The target is acyl-homoserine-lactone synthase from Rhizobium etli.

Target sequence: MLRILTKDMLETDRRAFDEMFRARAAVFRDRLGWQVDVRDQWERDRYDEAEDPVYLVTQQPSGTLTGSLRLLPTTGATMLKSEFRHFFDQPIDVDSPTTWECTRFCLHPHAGDMKQSRAVATELLSGLCDLALDTGIENIVGVYDVAMVAVYRRIGWRPTPLARSRPEIGKLYVGLWDVTADNCRTLRANLSRLLEQASPYPARVLVDGGMR

Starting nanobody binder, numbered sequentially along the chain: EVQLVESGGGLVQPGGSLRLSCAASGFTLRKNNMYWVRQAPGKGLEWVSEINWYDGDTKYPQSVRGRFTISRDNAKNTLYLQMNSLRPEDTAVYYCAKDPEYPFIPVPDIEDLVRGQGTLVTVSS

Here is the predicted structure of the unmutated complex.
């Protein structure tokens, strides 16, 4: 089941936030070795603390989170304008009321098979596309590694590359994901196909505090 | 350099047992989802078992559930597959596998897994 979290829900949805920030620490620092700040087993940065991000999460009927991502409006502070700015020879200053930045795309650590993990990633991006379409967001911007090109192609939502990082940084790109009814439809179709090939994805059953 | 070396395959009668081993080097086994996959003659790759890097939870398809057990010894950097009550349809090359090296979040596909050379298991009377 897809859920939207905002900071005003921190006290009422404390378990969900705890699971998300612990999952970010486990994945980004412990598994991937990213240079991120972890305190009390939570990975949070200044955007979580000082800005008003929107989080998308996927949740099992048990209440356990399986994936998450973070959204920030490009009319405010973003990682692309700051932490990622020096990755690129030319600044890619995206500032539009209809463009939002996605960061911290995270498949949570849990016991699962490969098809369930693909379904979680596809559901998370399908939910992002649907939310963006419904709210008038026209584009999602983010930084991605070249290794993710095959993943986005398989999921059915590929970015247009806007810039490539300097060689010493790695093979990173700024990407622009186009929000259209066609793209959202493709994501829903691909999610349905994955669910037909595996046990029903838990996000379609009732969960604590939410419906579907 | 990442290396996965499977061993323990052989010829066994139906109803028999085998234990497969996979010696891993060039990476830390406990930081990776680990898998056994198999390929029967003339068929595609089939997922057989998985152990989660984070909590050690195990998963199996219905075809082997109750008969096969994946396990790991993190101190020896070694993965195991205990196969009991073997059937002729279990005849395959068995591969130890891990997720590919990612600079960020893995979304695994069976074809993208990093596999060893495999070990042949033949179940025949």
């Amino acid at each position: 089941m897809l859920r939207i979290l905002t900071k005003d829900m921190l006290e009422t949805d404390r378990r969900a936030f705890d699971e998300m920030f612990r999952a970010r620490a486990a994945v980004f620092r412990d598994r991937l070795g990213w240079q991120v700040d972890v305190r009390d087993q939570w990975e949070r940065d200044r955007y979580d603390e000082a800005e008003d991000p929107v989080y998308l999460v996927t949740q099992q009927p048990s209440g356990t989170l399986t994936g998450s991502l973070r959204l920030l409006p490009t009319t405010g502070a973003t990682m692309l304008k700051s932490e990622f700015r020096h990755f690129f020879d030319q600044p890619i200053d995206v500032d539009s009321p209809t463009t939002w930045e996605c960061t911290r795309f995270c498949l949570h650590p849990h016991a699962g098979d490969m098809k369930q993990s693909r379904a979680v990633a596809t559901e998370l991006l399908s939910g992002l596309c649907d939310l963006a379409l419904d709210t008038g967001i026209e584009n999602i911007v983010g930084v991605y590694d070249v290794a993710m090109v095959a993943v986005y192609r398989r999921i059915g939502w590929r970015p247009t590359p806007l810039a490539r990082s300097r060689p010493e940084i790695g093979k990173l790109y700024v990407g622009l994901w186009d929000v259209t009814a066609d793209n959202c439809r493709t994501l829903r179709a691909n999610l349905s196909r994955l669910l037909e090939q595996a046990s029903p994805y838990p996000a379609r059953v009732l969960v604590d505090g939410g419906m579907r | 350099e990442v290396q996965l070396v499977e061993s323990g395959g052989g010829l066994v009668q139906p109803g028999g047992s085998l234990r497969l081993s996979c010696a891993a080097s060039g990476f830390t086994l406990r930081k990776n989802n680990m898998y056994w996959v198999r390929q029967a003659p003339g068929k595609g790759l089939e997922w057989v078992s998985e152990i989660n890097w984070y909590d050690g939870d195990t998963k199996y398809p219905q075809s082997v559930r109750g008969r096969f057990t994946i396990s790991r010894d993190n101190a020896k950097n070694t993965l195991y597959l205990q196969m009991n009550s073997l059937r002729p349809e279990d005849t395959a090359v068995y591969y130890c596998a891990k997720d590919p090296e990612y600079p960020f979040i893995p979304v695994p596909d069976i074809e993208d897994l990093v596999r060893g050379q495999g070990t042949l298991v033949t179940v025949s009377s």

Every structure and outcome here comes from computational prediction, and none from a laboratory measurement.

The first variant combines N52W in the binder's CDR2 loop with F104T in CDR3, and it is a poorer predicted binder than the starting design. Originally, binder Asn52 only grazes target His110 and Gly112, while binder Phe104 rests against target Trp34. The variant cannot be placed reliably on the target, so its contacts offer no explanation, and neither swap can be blamed alone.

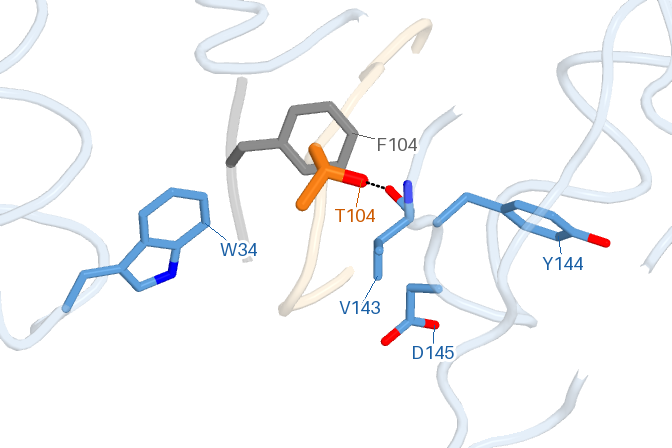
F104T near target Trp34 and Asp145, with the old binder laid onto the new pose, the old side chain gray, the new one orange and target residues blue. These views use one predicted model apiece and draw its polar contacts as dashes; the text counts only contacts that most of the models share.

The CDR2 swap W53I is expected to reduce affinity. Binder Trp53 lies against target Ala26, Arg31 and Pro109, a spread that the smaller isoleucine may be unable to cover. The variant's modelled position is too uncertain to confirm this.

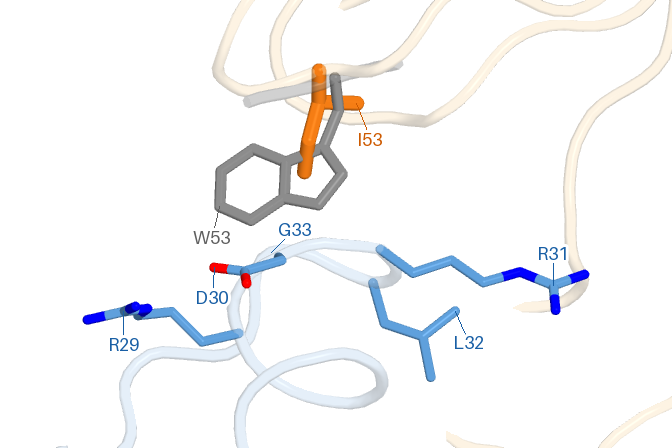
W53I near target Asp30, Arg31 and Leu32, with the old binder laid onto the new pose.

Next door, Y54W also gives a poorer predicted binder, so the starting design stays. Binder Tyr54 touches target Ala26 and Pro109. Tryptophan keeps an aromatic face but may be too bulky here, although no dependable pose emerges to show it.

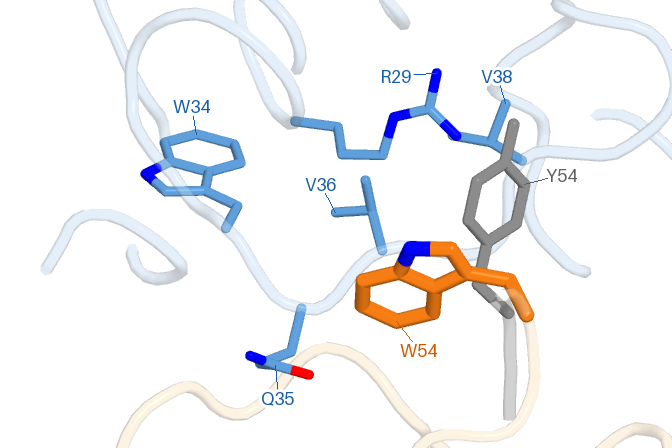
Y54W near target Arg29, Trp34 and Gln35, with the old binder laid onto the new pose.

Pairing N52W with the CDR3 swap P108M is expected to enhance affinity, and this variant becomes the best design so far. Where asparagine hardly reached the target, binder Trp52 hydrogen-bonds to the backbone of target Pro109 and lies along the loop from Ala111 to Asp113. Binder Pro108 touched target Met114; Met108 instead meets the helical target residues Arg118, Val151, Arg154 and Ile155, and its backbone hydrogen-bonds to Arg118. The binder shifts, losing contacts with target Ala26 and a hydrogen bond to target Trp34. Both larger side chains plausibly bury more surface, but the gain belongs to the pair.

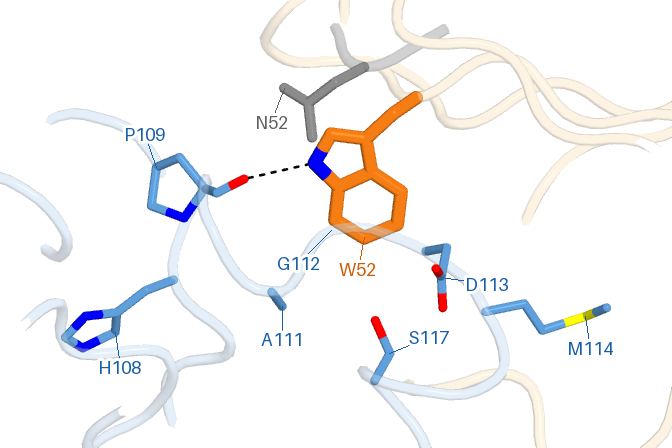
N52W beside target Pro109, Ala111, Gly112 and Asp113.

On this new background, F104T alone lowers predicted affinity. Binder Phe104 now leans on target Leu107, whereas threonine touches target Phe28, Trp34 and Cys106 and hydrogen-bonds to the backbone of target Phe105. The binder moves, however, and its Lys31 and Glu50 lose hydrogen bonds to target Arg31 and Met114, respectively. A small polar residue may suit these largely hydrophobic surroundings poorly, despite its new contacts.

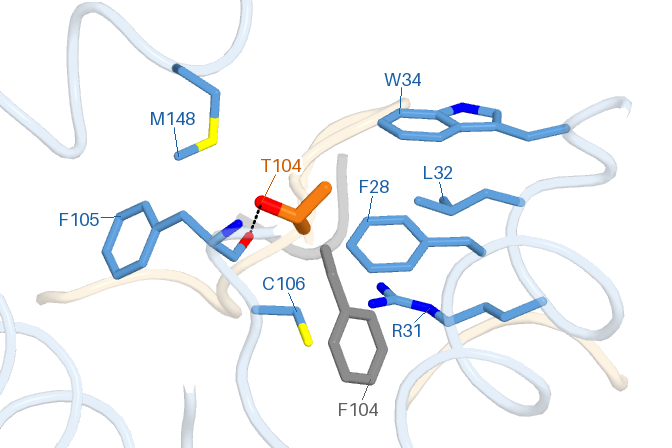
F104T among target Phe28, Trp34, Phe105 and Cys106.

Removing a CDR3 side chain with I105G yields a poorer predicted binder. Binder Ile105 sits against target Met148 and Val151, while glycine merely brushes target Arg31 and Leu107 in a shifted pose. Lost hydrophobic packing is the likely cost, perhaps compounded by a more flexible loop.

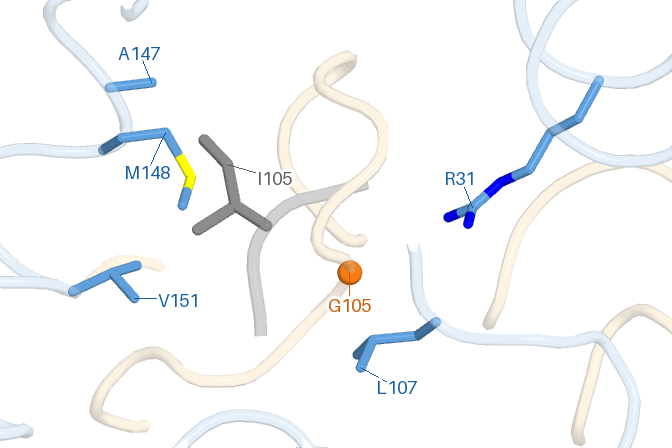
I105G near target Leu107, Met148 and Val151.

Y54F, which removes a hydroxyl group from CDR2, is expected to reduce affinity. Either ring rests on target Pro109, and the variant even gains a salt bridge between binder Asp55 and target Arg204. The contacts do not explain this result.

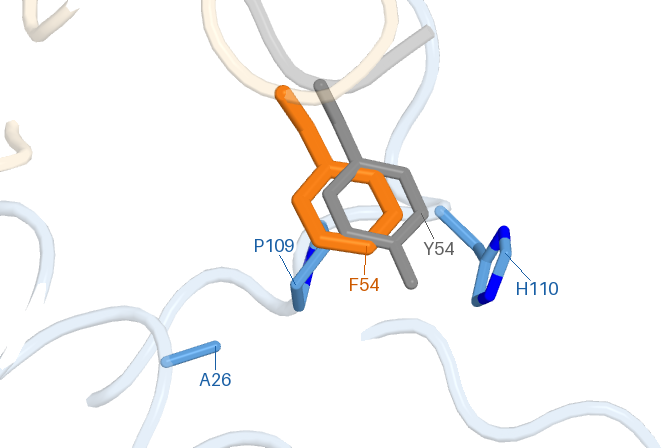
Y54F beside target Ala26, Pro109 and His110.

With V107I in CDR3, predicted affinity falls. Both side chains touch target Met114, but the hydrogen bond from the backbone of binder Val107 to target Arg118 disappears. The extra carbon may nudge the loop out of position, and new contacts made by binder Glu46 apparently do not compensate.

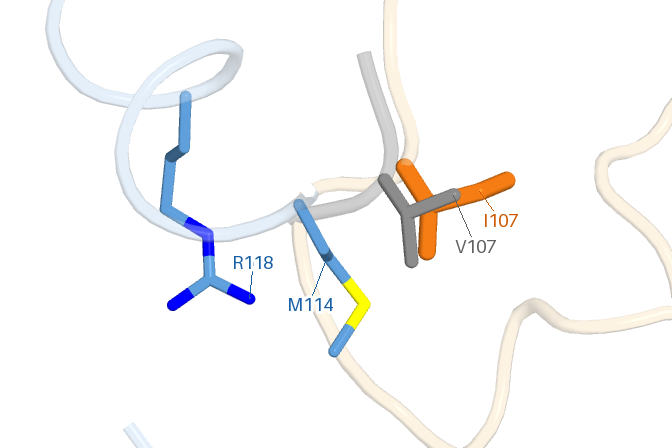
V107I beside target Met114 and Arg118.

The CDR3 charge reversal D112K makes a far poorer predicted binder. Binder Asp112 forms a salt bridge with target Arg154, and lysine would replace that attraction with a pairing of positive charges. Repulsion is a reasonable inference, though the variant has no trustworthy pose.

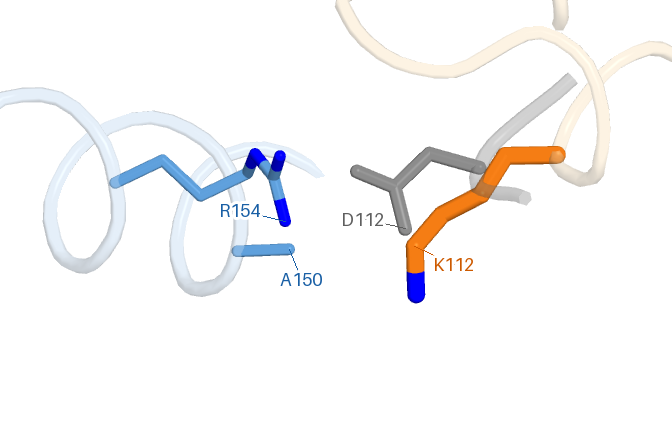
D112K near target Ala150 and Arg154.

I105F leaves predicted affinity essentially unchanged and is not carried forward. The ring keeps isoleucine's contacts with target Met148 and Val151 and extends to target Phe105, Leu107 and Ala121. Meanwhile, binder Pro106 leaves target Ala121, and binder Val107 loses both its contact with target Met114 and its hydrogen bond to target Arg118. The gains and losses seem to cancel.

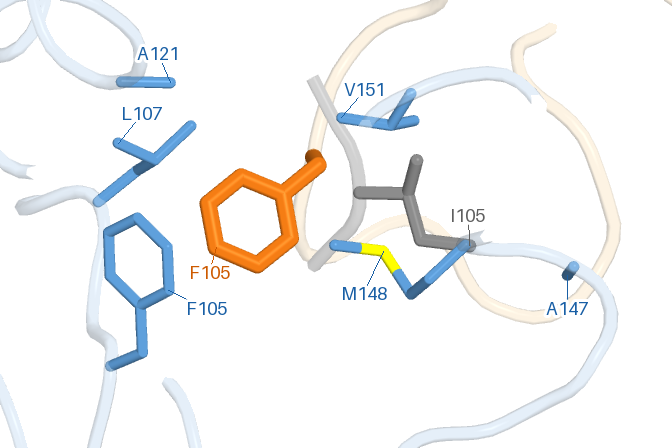
I105F among target Phe105, Leu107, Ala121, Met148 and Val151.

The CDR3 swap F104L is expected to enhance affinity greatly, and it joins N52W and P108M in the best design so far. Binder Phe104 touched target Leu107, whereas Leu104 settles against target Met148. As the pose shifts, binder Ile105 gains target Phe105 and Ala121, and binder Trp52 trades target Ala111 and Gly112 for Met114. Leucine is smaller than phenylalanine yet, unlike threonine, wholly nonpolar in its side chain, which may let the loop seat more snugly. Much of the benefit could therefore come through its neighbours.

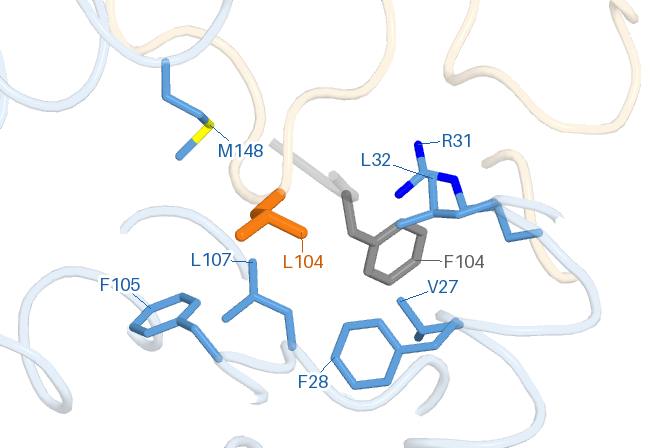
F104L among target Phe28, Phe105, Leu107 and Met148.

I105L, an exchange of isomers, produces a poorer predicted binder. Leucine retains isoleucine's contacts with target Phe105, Leu107, Ala121, Met148 and Val151 and adds Tyr152. But the pose changes, separating binder Leu104 from target Met148 and binder Met108 from target Val151. Moving the side chain's branch point seems to disturb the packing around it.

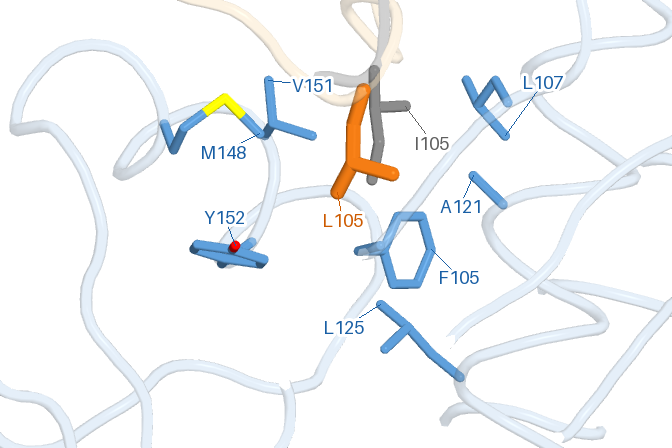
I105L among target Phe105, Ala121, Met148, Val151 and Tyr152.

Together, the CDR3 swaps P106V and M108L are expected to reduce affinity sharply. Binder Pro106 lies against target Ser117 and Arg118, and binder Met108 spans target Arg118, Val151, Arg154 and Ile155. Losing proline's rigidity or methionine's reach could matter, but the swaps come together and leave no reliable pose to inspect.

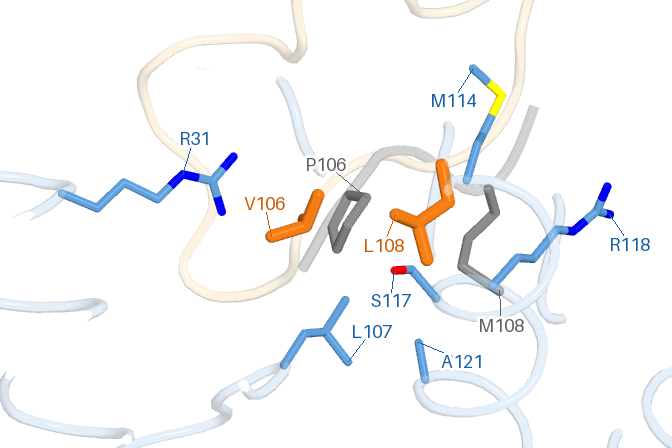
P106V and M108L near target Met114, Ser117 and Arg118, with the old binder laid onto the new pose.

Repeated in the design that carries Leu104, I105G gives a far poorer predicted binder. Glycine gives up the hydrophobic cluster around target Phe105, Ala121, Met148 and Val151 and only skims target Arg31 and Leu107. The binder shifts, and its Val107 loses the hydrogen bond to target Arg118. The penalty is larger than before, possibly because Ile105 now has more packing to lose.

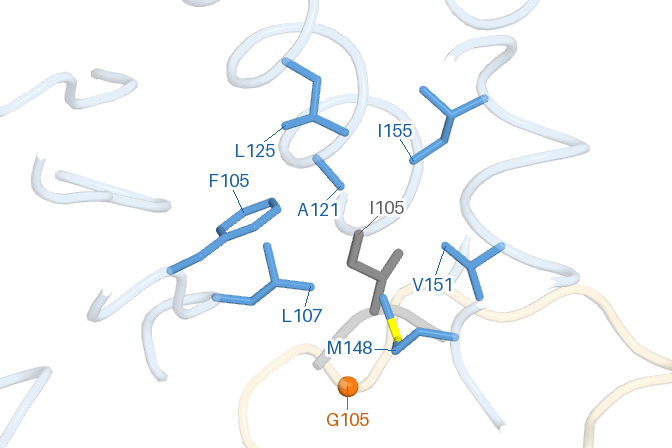
I105G among target Phe105, Leu107, Ala121, Met148 and Val151.

Combining W52R in CDR2 with L104F in CDR3 lowers predicted affinity steeply. Binder Trp52 had covered target Asp113, Met114 and Ser117, and binder Leu104 had touched target Met148; where their replacements sit is uncertain. Undoing the favorable leucine swap probably contributes, so the effect of arginine itself remains unknown.

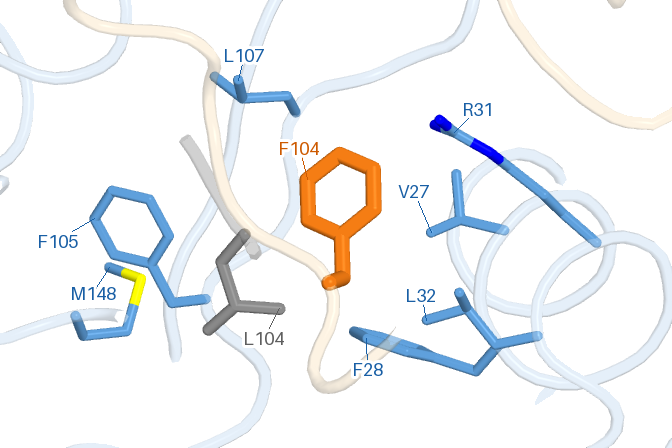
L104F near target Phe28, Phe105, Leu107 and Met148.

A single CDR3 swap, M108F, is expected to reduce affinity greatly. Like methionine, the ring contacts target Arg118, Val151, Arg154 and Ile155. Yet the binder is displaced, and target Arg118 loses both its packing with binder Pro106 and its hydrogen bond with binder Val107. A flexible, unbranched chain may fit here in a way that a rigid ring cannot.

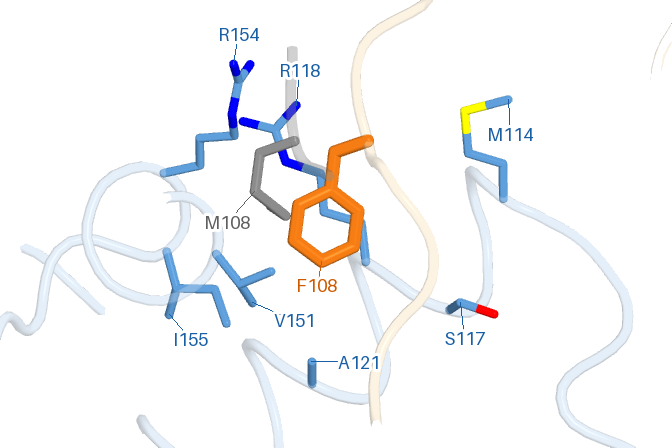
M108F among target Arg118, Val151, Arg154 and Ile155.

In CDR1, Y35Q makes a better predicted binder and is added to the best design so far. Binder Tyr35 rested on target Met114, whereas Gln35 lies against target Tyr201 and hydrogen-bonds to it. The same target loop gains contacts from binder Trp47, at Pro200, and binder Ile110, at Tyr201, although binder Pro106 leaves target Ser117. The slimmer amide may make room for this loop while offering it a polar partner.

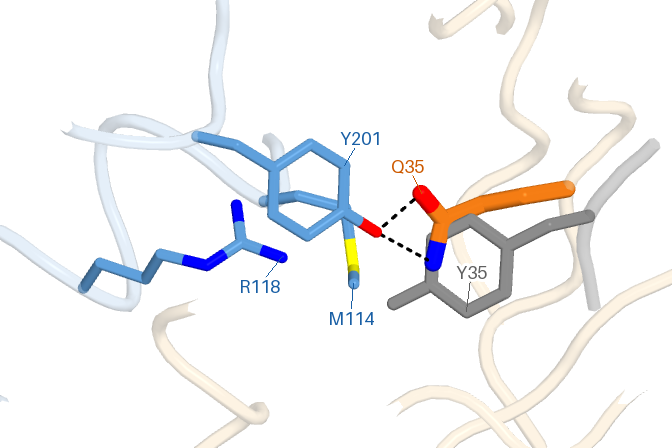
Y35Q near target Met114, Arg118 and Tyr201.

Also in CDR1, K31N is expected to reduce affinity. Asparagine preserves the packing and backbone hydrogen bond with target Arg31, but lacks the hydrogen bond from binder Lys31 to the backbone of target Asp30. It is probably too short to reach, and a new salt bridge between binder Glu111 and target Arg204 does not appear to make up the difference.

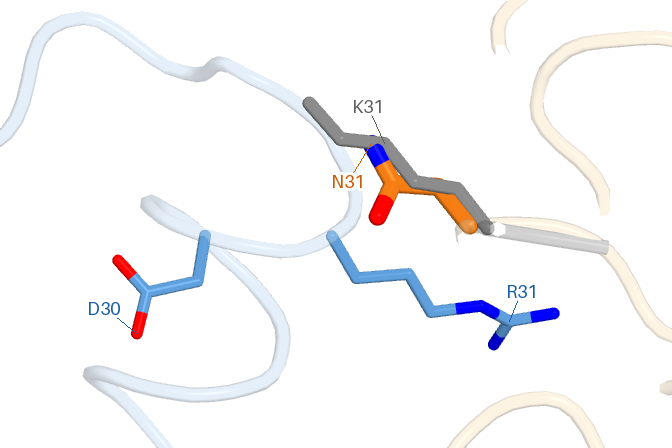
K31N beside target Asp30 and Arg31.

The variant carrying both I105G and M108V in CDR3 is a far poorer predicted binder. Binder Ile105 had contacted target Phe105, Ala121, Met148, Val151 and Ile155, while glycine makes no lasting contact. Binder Val108 hydrogen-bonds through its backbone to target Arg118 but lacks methionine's packing, which by now extends to target Leu194 and Pro202. Shrinking both side chains likely hollows out the interface, though valine's share cannot be separated from glycine's.

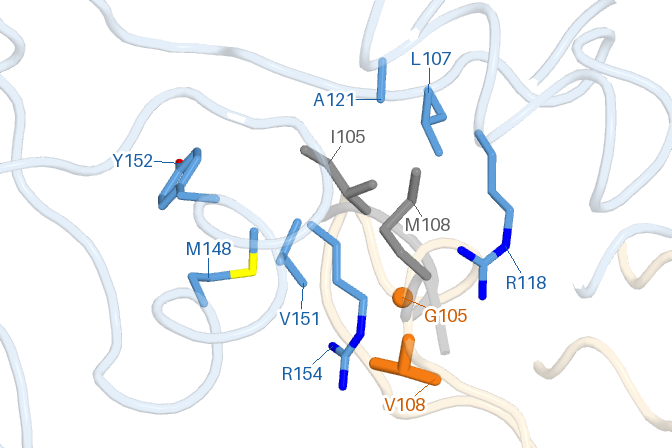
I105G and M108V among target Arg118, Ala121, Met148, Val151 and Arg154.

The best design overall carries Y35Q, N52W, F104L and P108M, and it is a far better predicted binder than the starting design, with a confidently modelled interface.

Final sequence: EVQLVESGGGLVQPGGSLRLSCAASGFTLRKNNMQWVRQAPGKGLEWVSEIWWYDGDTKYPQSVRGRFTISRDNAKNTLYLQMNSLRPEDTAVYYCAKDPEYPLIPVMDIEDLVRGQGTLVTVSS

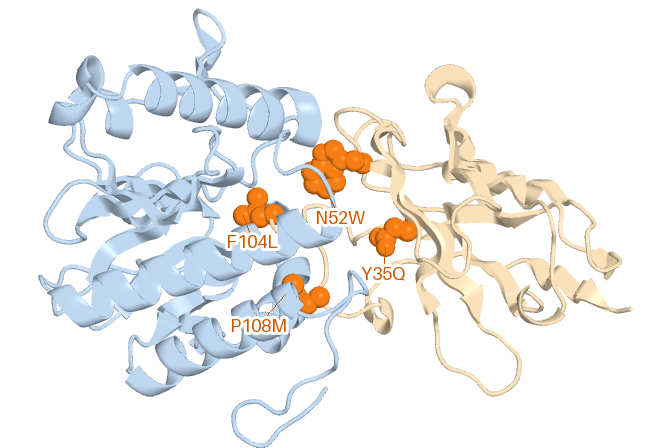
The whole final complex, with the target pale blue, the binder pale orange and the side chains changed by Y35Q, N52W, F104L and P108M as orange spheres.

Against this target, the predictions favor a CDR3 with hydrophobic side chains of particular shapes. Binder position 104 does best with leucine, next to target Trp34 and Met148. Position 105 needs bulk against target Phe105, Ala121, Met148 and Val151: isoleucine serves, phenylalanine matches it in an earlier background, and leucine and glycine fall short. Position 108 favors flexible methionine over phenylalanine between target Arg118, Val151 and Ile155. Acidic residues suit the neighbourhood of target Arg154, which pairs with binder Asp109 in the final design and with binder Asp112 earlier.

Around this core, the favored binder has tryptophans at 52 and 53 and tyrosine at 54, gathered about target Pro109. It also has glutamine at 35 to hydrogen-bond with target Tyr201 and a long lysine at 31 to reach the backbone of target Asp30. The predictions argue against a positive charge at binder position 112, against small or polar replacements in the hydrophobic core, and against added bulk that costs the backbone hydrogen bond to target Arg118. They favor side chains that fit while leaving their neighbours well seated, since extra contacts at one position often come with losses at another.